Shaping a nanobody against a Rhodomicrobium head-tail joining protein

The target is a head-tail joining protein from Rhodomicrobium, or possibly one domain of it. The site is a patch of strands and neighboring loops, and the binder is a 119-residue nanobody.

Target sequence: MWKGLLDDMTAAVRDTFGQAVTYTRAATGEVFDIVAPFDPAYASVEAGGSIPVTITRPVLDIRIADIGGHEPEQDDTALIGERLYRVIDAEASSSGMIKAHLRKV

Starting nanobody: QVQLQESGGGLVQAGGSLRLSCAASGSISYILRMGWYRQAPGKLRELVAAINLNDRTNYADSVKGRFTISRDNAKNTVYLQMNSLKAEDTAVYYCNANIIVRGRLEEYWGQGTQVTVSS

The two are predicted to dock like this:
């Protein structure tokens, strides 16, 4: 019962804030048309020395089930609007979700 | 609006070589993937070789070590070098491409070119 509620909440957040993405596996060429939250300027603050540094990068929060049950891998591509992005890294977000860090192609 | 033009098919003796070319033309933003599929009479179409925008290649097991796919980005052209040809390589070879046109990923196919390998 609580697993079903969590799955429902995850889907609702995606549907409310997600964008249409055409995701393509670099290794196989397999294509997935998905809806996923996208932050084109995801900000983080790196503490170091005497001056904090803010680093921004595009991040796509992907439900692993939506891309065939395997995590995002380096050089996979995401087409979002008219812009093509390449996956450069992936980090855990929540159960079944992975943050894909992107770079413009 | 995008067209794929194949060339280089024909008749060749077993053990011989052949080089296929496929040029993409039209309104192209990015070519994500180009490659070759083949279909023999009475068989399902199968992947032969593909190359993506990062130059990663994918080959069918039956052609590994004999076929080499390459591309020329300046000409939007992919090549398939086919060496050590066997009778079982006889098929119609189709160029295939995944191309981004005006913000949409589209799939394109060539008309096909016959490759016939004689004993």

Nothing here is measured in a laboratory: every structure is computed, and each effect is judged from the predicted interface. Numbering runs sequentially along each chain rather than following an antibody scheme.

At the start, the nanobody's CDR1 loop sets Tyr30 against target Leu84 and Val105, Leu32 against Leu84, and Arg33 against Gly29. In CDR2, Asn52 hydrogen-bonds to the target's Ala26 backbone, while Asn54 and Arg56 meet Asp75, the arginine through a salt bridge. In CDR3, Ile100 covers target Leu79 and Leu84, and Leu105 covers Thr22 and Val31.

Each step makes replacements in the incumbent, the best design so far. Replaced residues always belong to the binder.

1. What does Asn52Asp/Asn54Phe do in CDR2? Result: The pair is predicted to improve binding and becomes the incumbent. Position 52 gives up its hydrogen bond to target Ala26 and holds no steady contact. Phe54 keeps target Asp75 and also reaches Thr77 and Arg86. The broad ring plausibly covers more surface than asparagine, though neither replacement is tested alone.

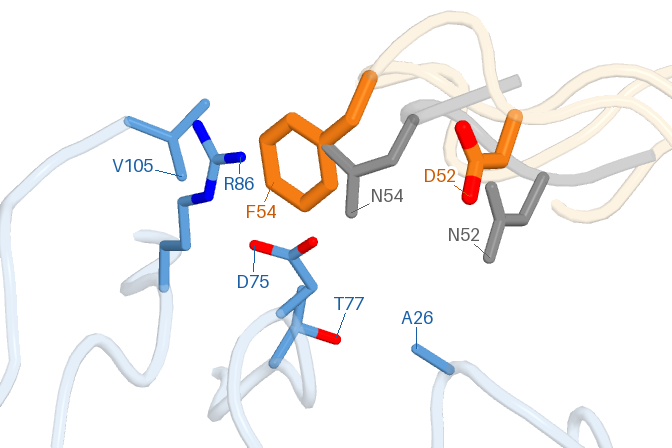
Asn52Asp/Asn54Phe near target Ala26, Asp75, Thr77 and Arg86, with old side chains gray, new ones orange and target residues blue. Each close-up shows one of several predicted models, with close polar atoms joined by dashes; only those that persist from model to model count as bonds in the text.

2. How does Asp52Val/Asn98Lys, spanning CDR2 and CDR3, fare? Result: Predicted affinity increases, and both replacements are kept. Two previously idle positions engage: Val52 rests on target Ala26, while Lys98 lies along Gly29 and Val31 and hydrogen-bonds to the Gly29 backbone. Lysine's length and terminal amine suit an exposed backbone carbonyl. Binder Arg33 also gains contacts with this stretch, so the credit cannot be divided.

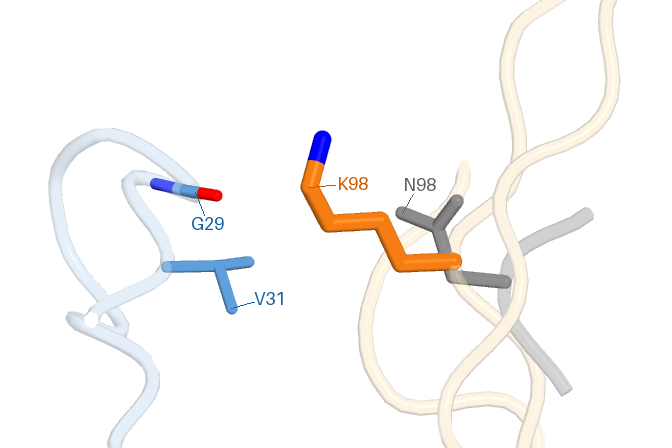
Asn98Lys beside target Gly29 and Val31.

3. What follows when Arg33Asp/Arg56Thr removes two arginines? Result: Predicted affinity decreases sharply, and the incumbent stays. Arg33 had hydrogen-bonded to the target backbone at Ala26 and Ala27, and Arg56 at Gln74. The variant cannot be placed reliably, perhaps because the shorter side chains cannot reproduce those bonds.

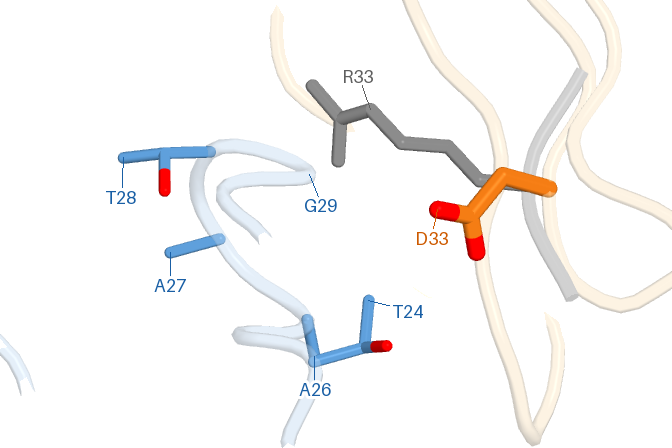
Arg33Asp overlaid on the incumbent's pose, near target Ala26, Ala27, Thr28 and Gly29.

4. What does Val52Met do on its own? Result: It is computed to be favorable and joins the incumbent. Methionine keeps target Ala26 and extends to Gly29, suggesting that a long, flexible chain fits these small residues well. Elsewhere, binder Tyr30 gains a hydrogen bond to the target's Val105 backbone and Arg56 meets Ala26, while Arg33 loses its Ala26 bond and Thr28 contact, and Phe54 leaves Thr77.

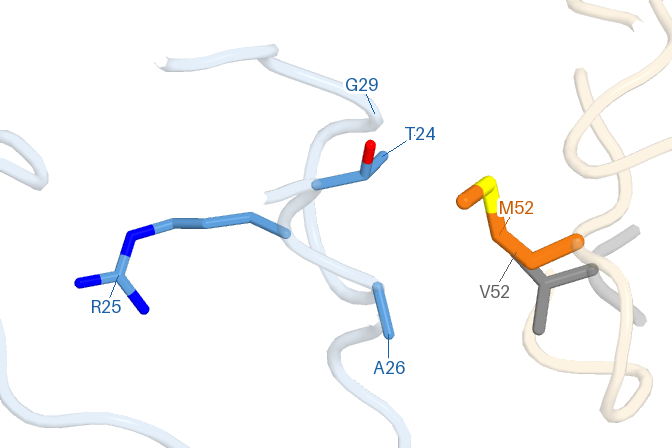
Val52Met beside target Ala26 and Gly29.

5. How does CDR2 respond to Leu53Val/Phe54Ile? Result: The pair is predicted to impair binding severely and is dropped. Leu53 only grazed target Leu84 and Val105, whereas Phe54 lay against Asp75, Arg86 and Val105. No dependable pose emerges. Losing the flat ring is the likelier cause, although both positions change.

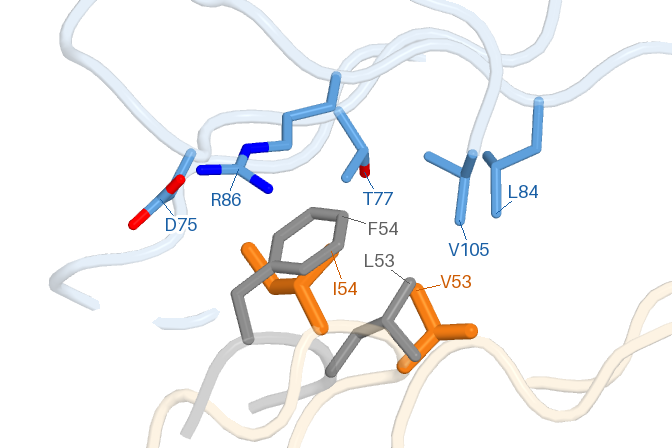
Leu53Val/Phe54Ile near target Asp75, Leu84, Arg86 and Val105.

6. What comes of Phe54Tyr/Arg56Lys? Result: It is computed to be strongly unfavorable, so the incumbent stands. Phe54's contacts and Arg56's packing on target Ala26 give way to an uncertain pose. Although ring and charge are retained, an added hydroxyl or a lost guanidinium group may matter here.

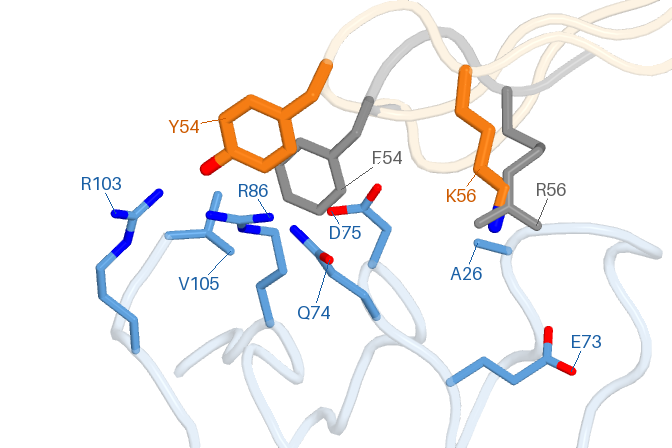
Phe54Tyr/Arg56Lys near target Ala26, Gln74, Asp75 and Arg86.

7. How does Leu32Ile/Ile100Val, in CDR1 and CDR3, fare? Result: Predicted affinity increases, and this variant takes over as incumbent. Ile32 keeps target Leu84 and adds Thr24, while the smaller Val100 keeps Leu79 but releases Leu84. The two may share this largely nonpolar patch more comfortably. Meanwhile, binder Tyr30 loses its hydrogen bond, Arg33 eases off target Gly29 and Phe54 leaves Val105, so contacts alone do not explain the gain.

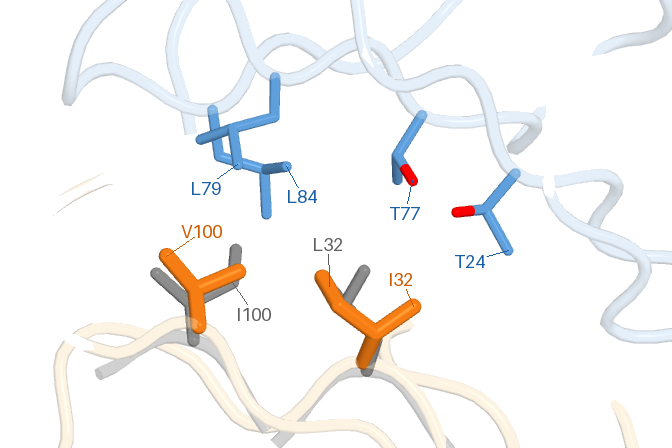
Leu32Ile/Ile100Val against target Thr24, Leu79 and Leu84.

8. What does Ile32His/Asn58Arg do across CDR1 and CDR2? Result: Predicted affinity falls steeply, and neither replacement is kept. Ile32 had covered target Thr24 and Leu84, and Asn58 had hydrogen-bonded to the Ala27 backbone. The variant has no trustworthy placement. A polar ring may suit the leucine poorly, or arginine may be too long for asparagine's role.

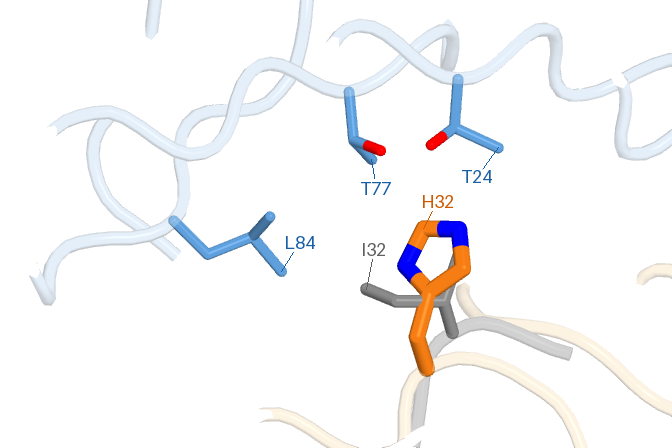
Ile32His near target Thr24, Thr77 and Leu84.

9. How does CDR3 respond to Arg102Ser/Leu105Phe? Result: The pair is predicted to impair binding and is set aside. Ser102 loses arginine's faint touch on target Glu82, and Phe105 meets the same Thr22 and Val31 as leucine did. Binder Arg33 regains target Gly29, but Lys98 loses its hydrogen bond there, possibly because the bulkier ring disturbs the shared area around Val31.

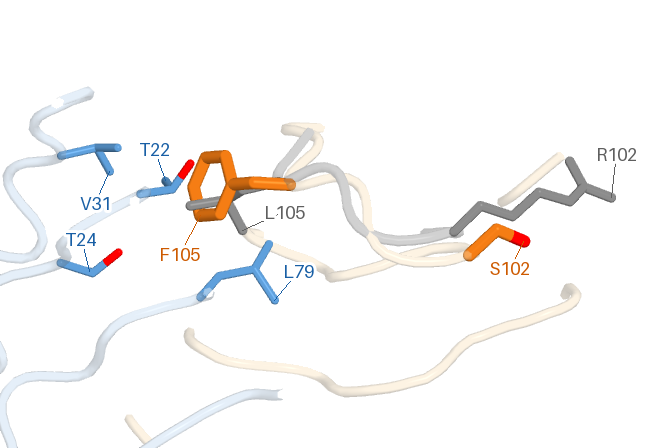
Arg102Ser/Leu105Phe near target Thr22, Val31 and Leu79.

10. What does Phe54Leu do on its own? Result: It is computed to be highly unfavorable, and the incumbent remains. Phenylalanine had rested on target Asp75 and Arg86; with leucine, the complex is no longer modelled convincingly. This isolated change suggests that hydrophobicity is not enough, and that a flat aromatic face suits the arginine better.

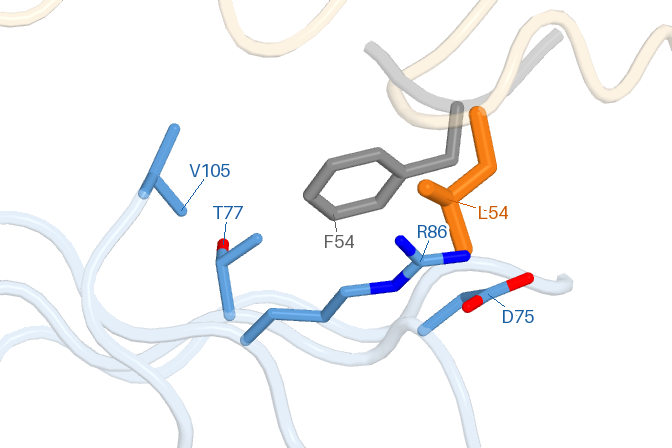
Phe54Leu overlaid on the incumbent's pose, near target Asp75, Thr77 and Arg86.

11. What follows from Arg33Glu/Arg102Lys? Result: A large decrease in predicted affinity rules the pair out. Both arginines made only light contact, Arg33 with target Thr28 and Gly29 and Arg102 with Glu82, yet the pose becomes unreliable. Those contacts explain little. Charge reversal at 33 is a reasonable suspect, since step 3 also puts an acid there.

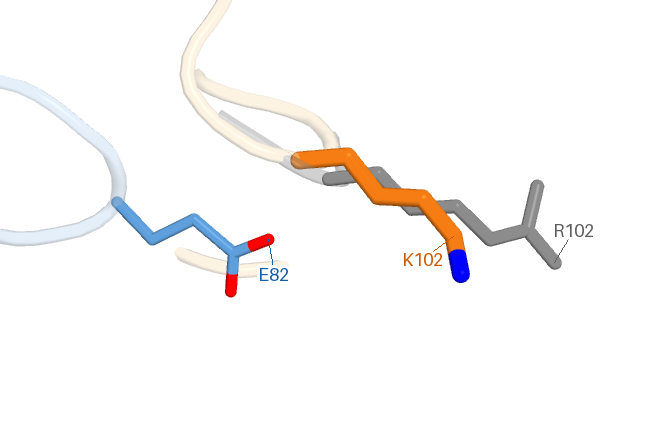
Arg102Lys overlaid on the incumbent's pose, beside target Glu82.

12. How does Tyr30Lys/Arg56Lys fare? Result: It is predicted to impair binding greatly and is discarded. Lys30 keeps target Leu84 but not Val105. Lys56 merely brushes Ala26 and Gln74, without arginine's backbone hydrogen bond. Binder Lys98 also loses its bond to target Gly29, although Arg33 gains contacts at Thr28 and Gly29. Positive charge alone may be insufficient at 56.

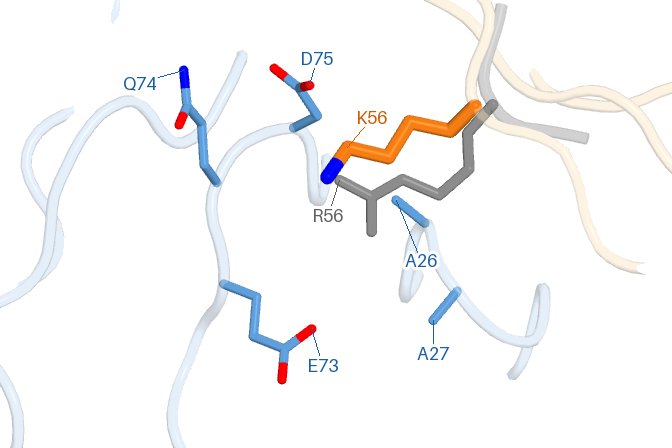
Arg56Lys near target Ala26, Gln74 and Asp75.

13. What does Phe54Tyr/Arg56Ile do in CDR2? Result: Predicted affinity decreases drastically, leaving the incumbent in place. No credible pose replaces Phe54's packing on target Asp75 and Arg86 or Arg56's hold on Ala26 and Gln74. Isoleucine's side chain cannot donate a hydrogen bond. Tyrosine's own effect remains unknown, because both of its appearances accompany the loss of Arg56.

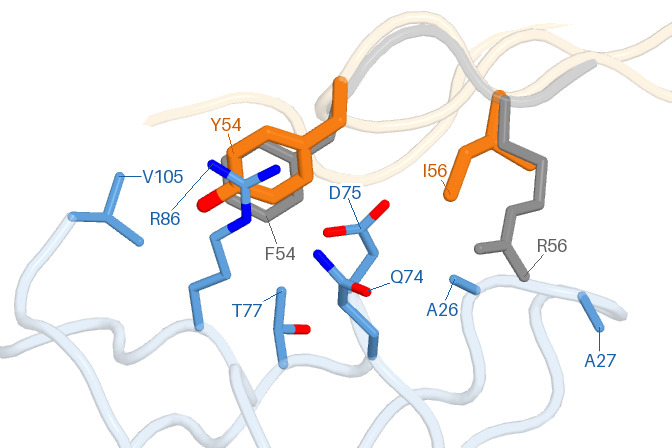
Phe54Tyr/Arg56Ile overlaid on the incumbent's pose, near target Ala26, Gln74, Asp75 and Arg86.

14. What does Met52Ile do on its own? Result: It is computed to be unfavorable, so methionine stays. Isoleucine loses target Gly29 and scarcely reaches Ala26. New contacts from binder Arg33 and Phe54 do not compensate. Together with step 4, this suggests that an unbranched chain fits better than one branched near the backbone.

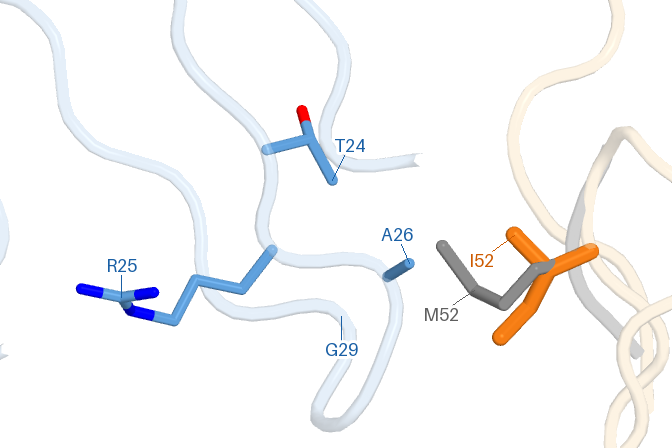
Met52Ile beside target Ala26 and Gly29.

15. How does CDR3 respond to Val100Phe? Result: Predicted affinity drops heavily, and valine is retained. Val100 had sat against target Leu79, and the variant finds no convincing placement. Since both isoleucine and valine are accommodated here, the ring is probably too bulky.

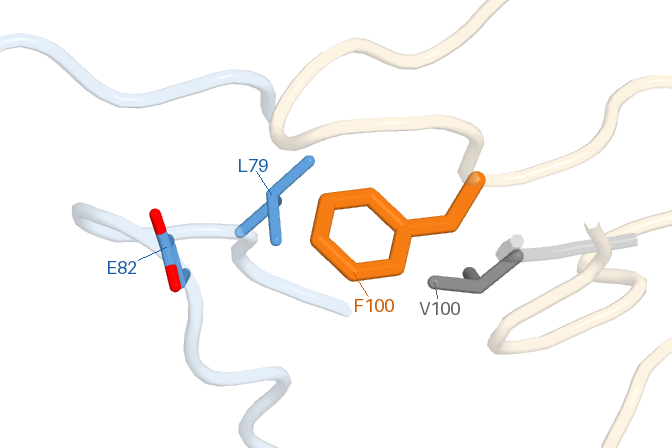
Val100Phe near target Leu79 and Glu82.

16. What comes of Arg56Leu/Asn58Tyr in CDR2? Result: The pair is computed to be very unfavorable and is not kept. Leu56 only skims target Asp75, while Tyr58 lies on Ala26 and Ala27. Hydrogen bonds to the target backbone vanish at Gln74, at Ala27 and, from binder Lys98, at Gly29. The new packing, including Phe54 on target Thr77, appears a poor substitute.

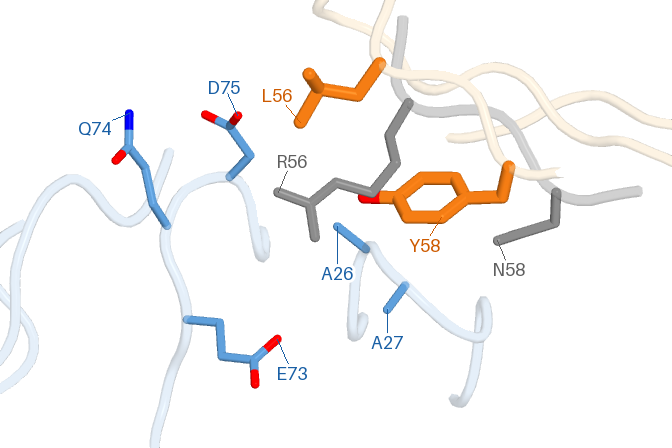
Arg56Leu/Asn58Tyr near target Ala26, Ala27, Gln74 and Asp75.

17. What follows when Tyr30Thr/Phe54Gln removes two rings? Result: It is predicted to impair binding severely, and the incumbent holds. Tyr30 had covered target Leu84 and Val105, and Phe54 had covered Asp75 and Arg86. The pose is now uncertain. Given step 10, losing Phe54 could suffice, so little is learned about threonine.

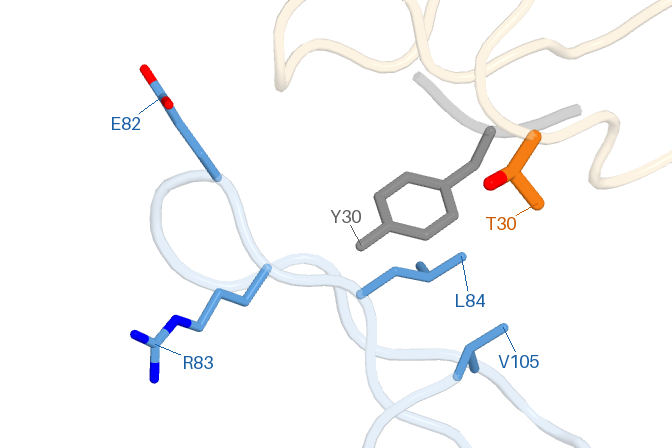
Tyr30Thr near target Leu84 and Val105.

18. How does Tyr30His/Arg102Asn fare? Result: Predicted affinity is essentially unchanged, and the incumbent is retained. His30 keeps target Leu84 without Val105, and Asn102 brushes Glu82 as arginine did. Tyrosine's Val105 contact and the charge at 102 both seem dispensable.

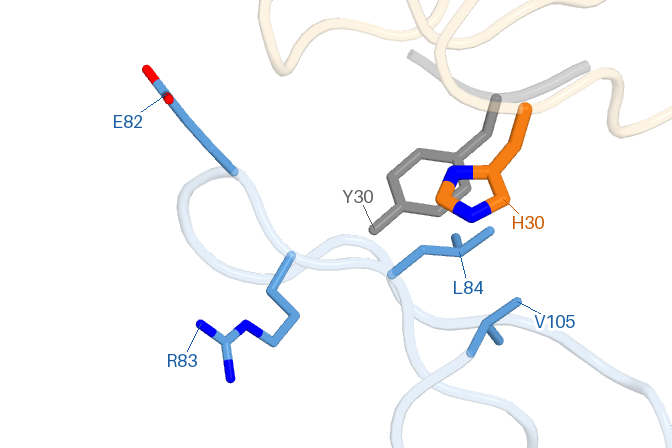
Tyr30His near target Leu84 and Val105.

19. What does Phe54Trp/Gly103Pro do across CDR2 and CDR3? Result: Predicted affinity decreases sharply, and the pair is dropped. Trp54 adds target Thr77 and Val105 to Asp75 and Arg86, while Pro103, like glycine, only grazes Leu79, Gly81 and Glu82. Binder Met52 loses target Gly29. The larger ring may shift CDR2, or proline may strain CDR3; wider contact does not guarantee a better prediction.

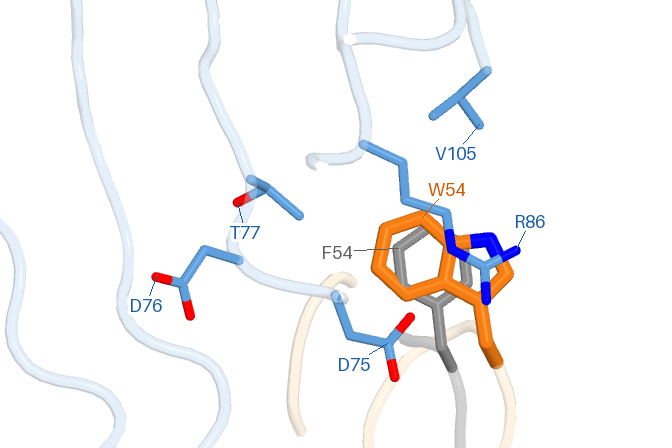
Phe54Trp near target Asp75, Thr77, Arg86 and Val105.

The best design is the incumbent from step 7, carrying Leu32Ile/Asn52Met/Asn54Phe/Asn98Lys/Ile100Val. It is predicted to bind far better than the start, with moderate confidence in the modelled interface.

Final nanobody: QVQLQESGGGLVQAGGSLRLSCAASGSISYIIRMGWYRQAPGKLRELVAAIMLFDRTNYADSVKGRFTISRDNAKNTVYLQMNSLKAEDTAVYYCNAKIVVRGRLEEYWGQGTQVTVSS

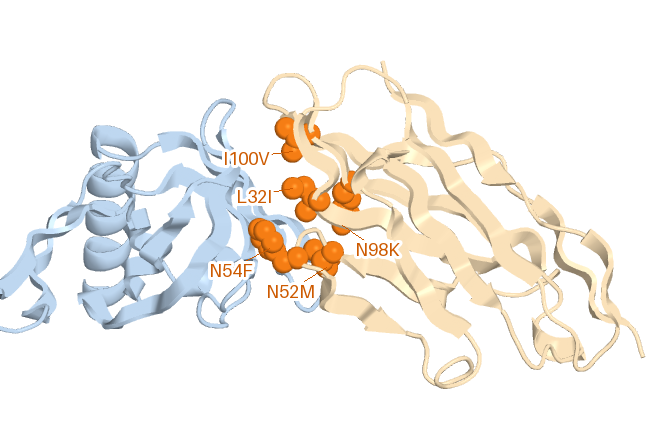
The whole final complex, target pale blue and binder pale orange, with side chains that differ from the start as orange spheres.

What does this target want from a binder? The predictions favor phenylalanine at binder position 54, against target Asp75 and Arg86, and flexible methionine at 52, across Ala26 and Gly29. They favor modest aliphatic side chains on the strands: Ile32 on target Thr24 and Leu84, Val100 on Leu79, and Leu105 on Thr22 and Val31. Position 30 covers target Leu84, apparently with either tyrosine or histidine.

The favored design also donates hydrogen bonds to the target backbone, from Arg56 to Gln74, Asn58 to Ala27 and Lys98 to Gly29, although none of these positions is tested alone.

The clearest things to avoid are leucine at 54, phenylalanine at 100 and, less severely, isoleucine at 52. Paired replacements also caution against an acid at 33, any of the tested substitutes for Arg56, and exchanging backbone hydrogen bonds for extra bulk.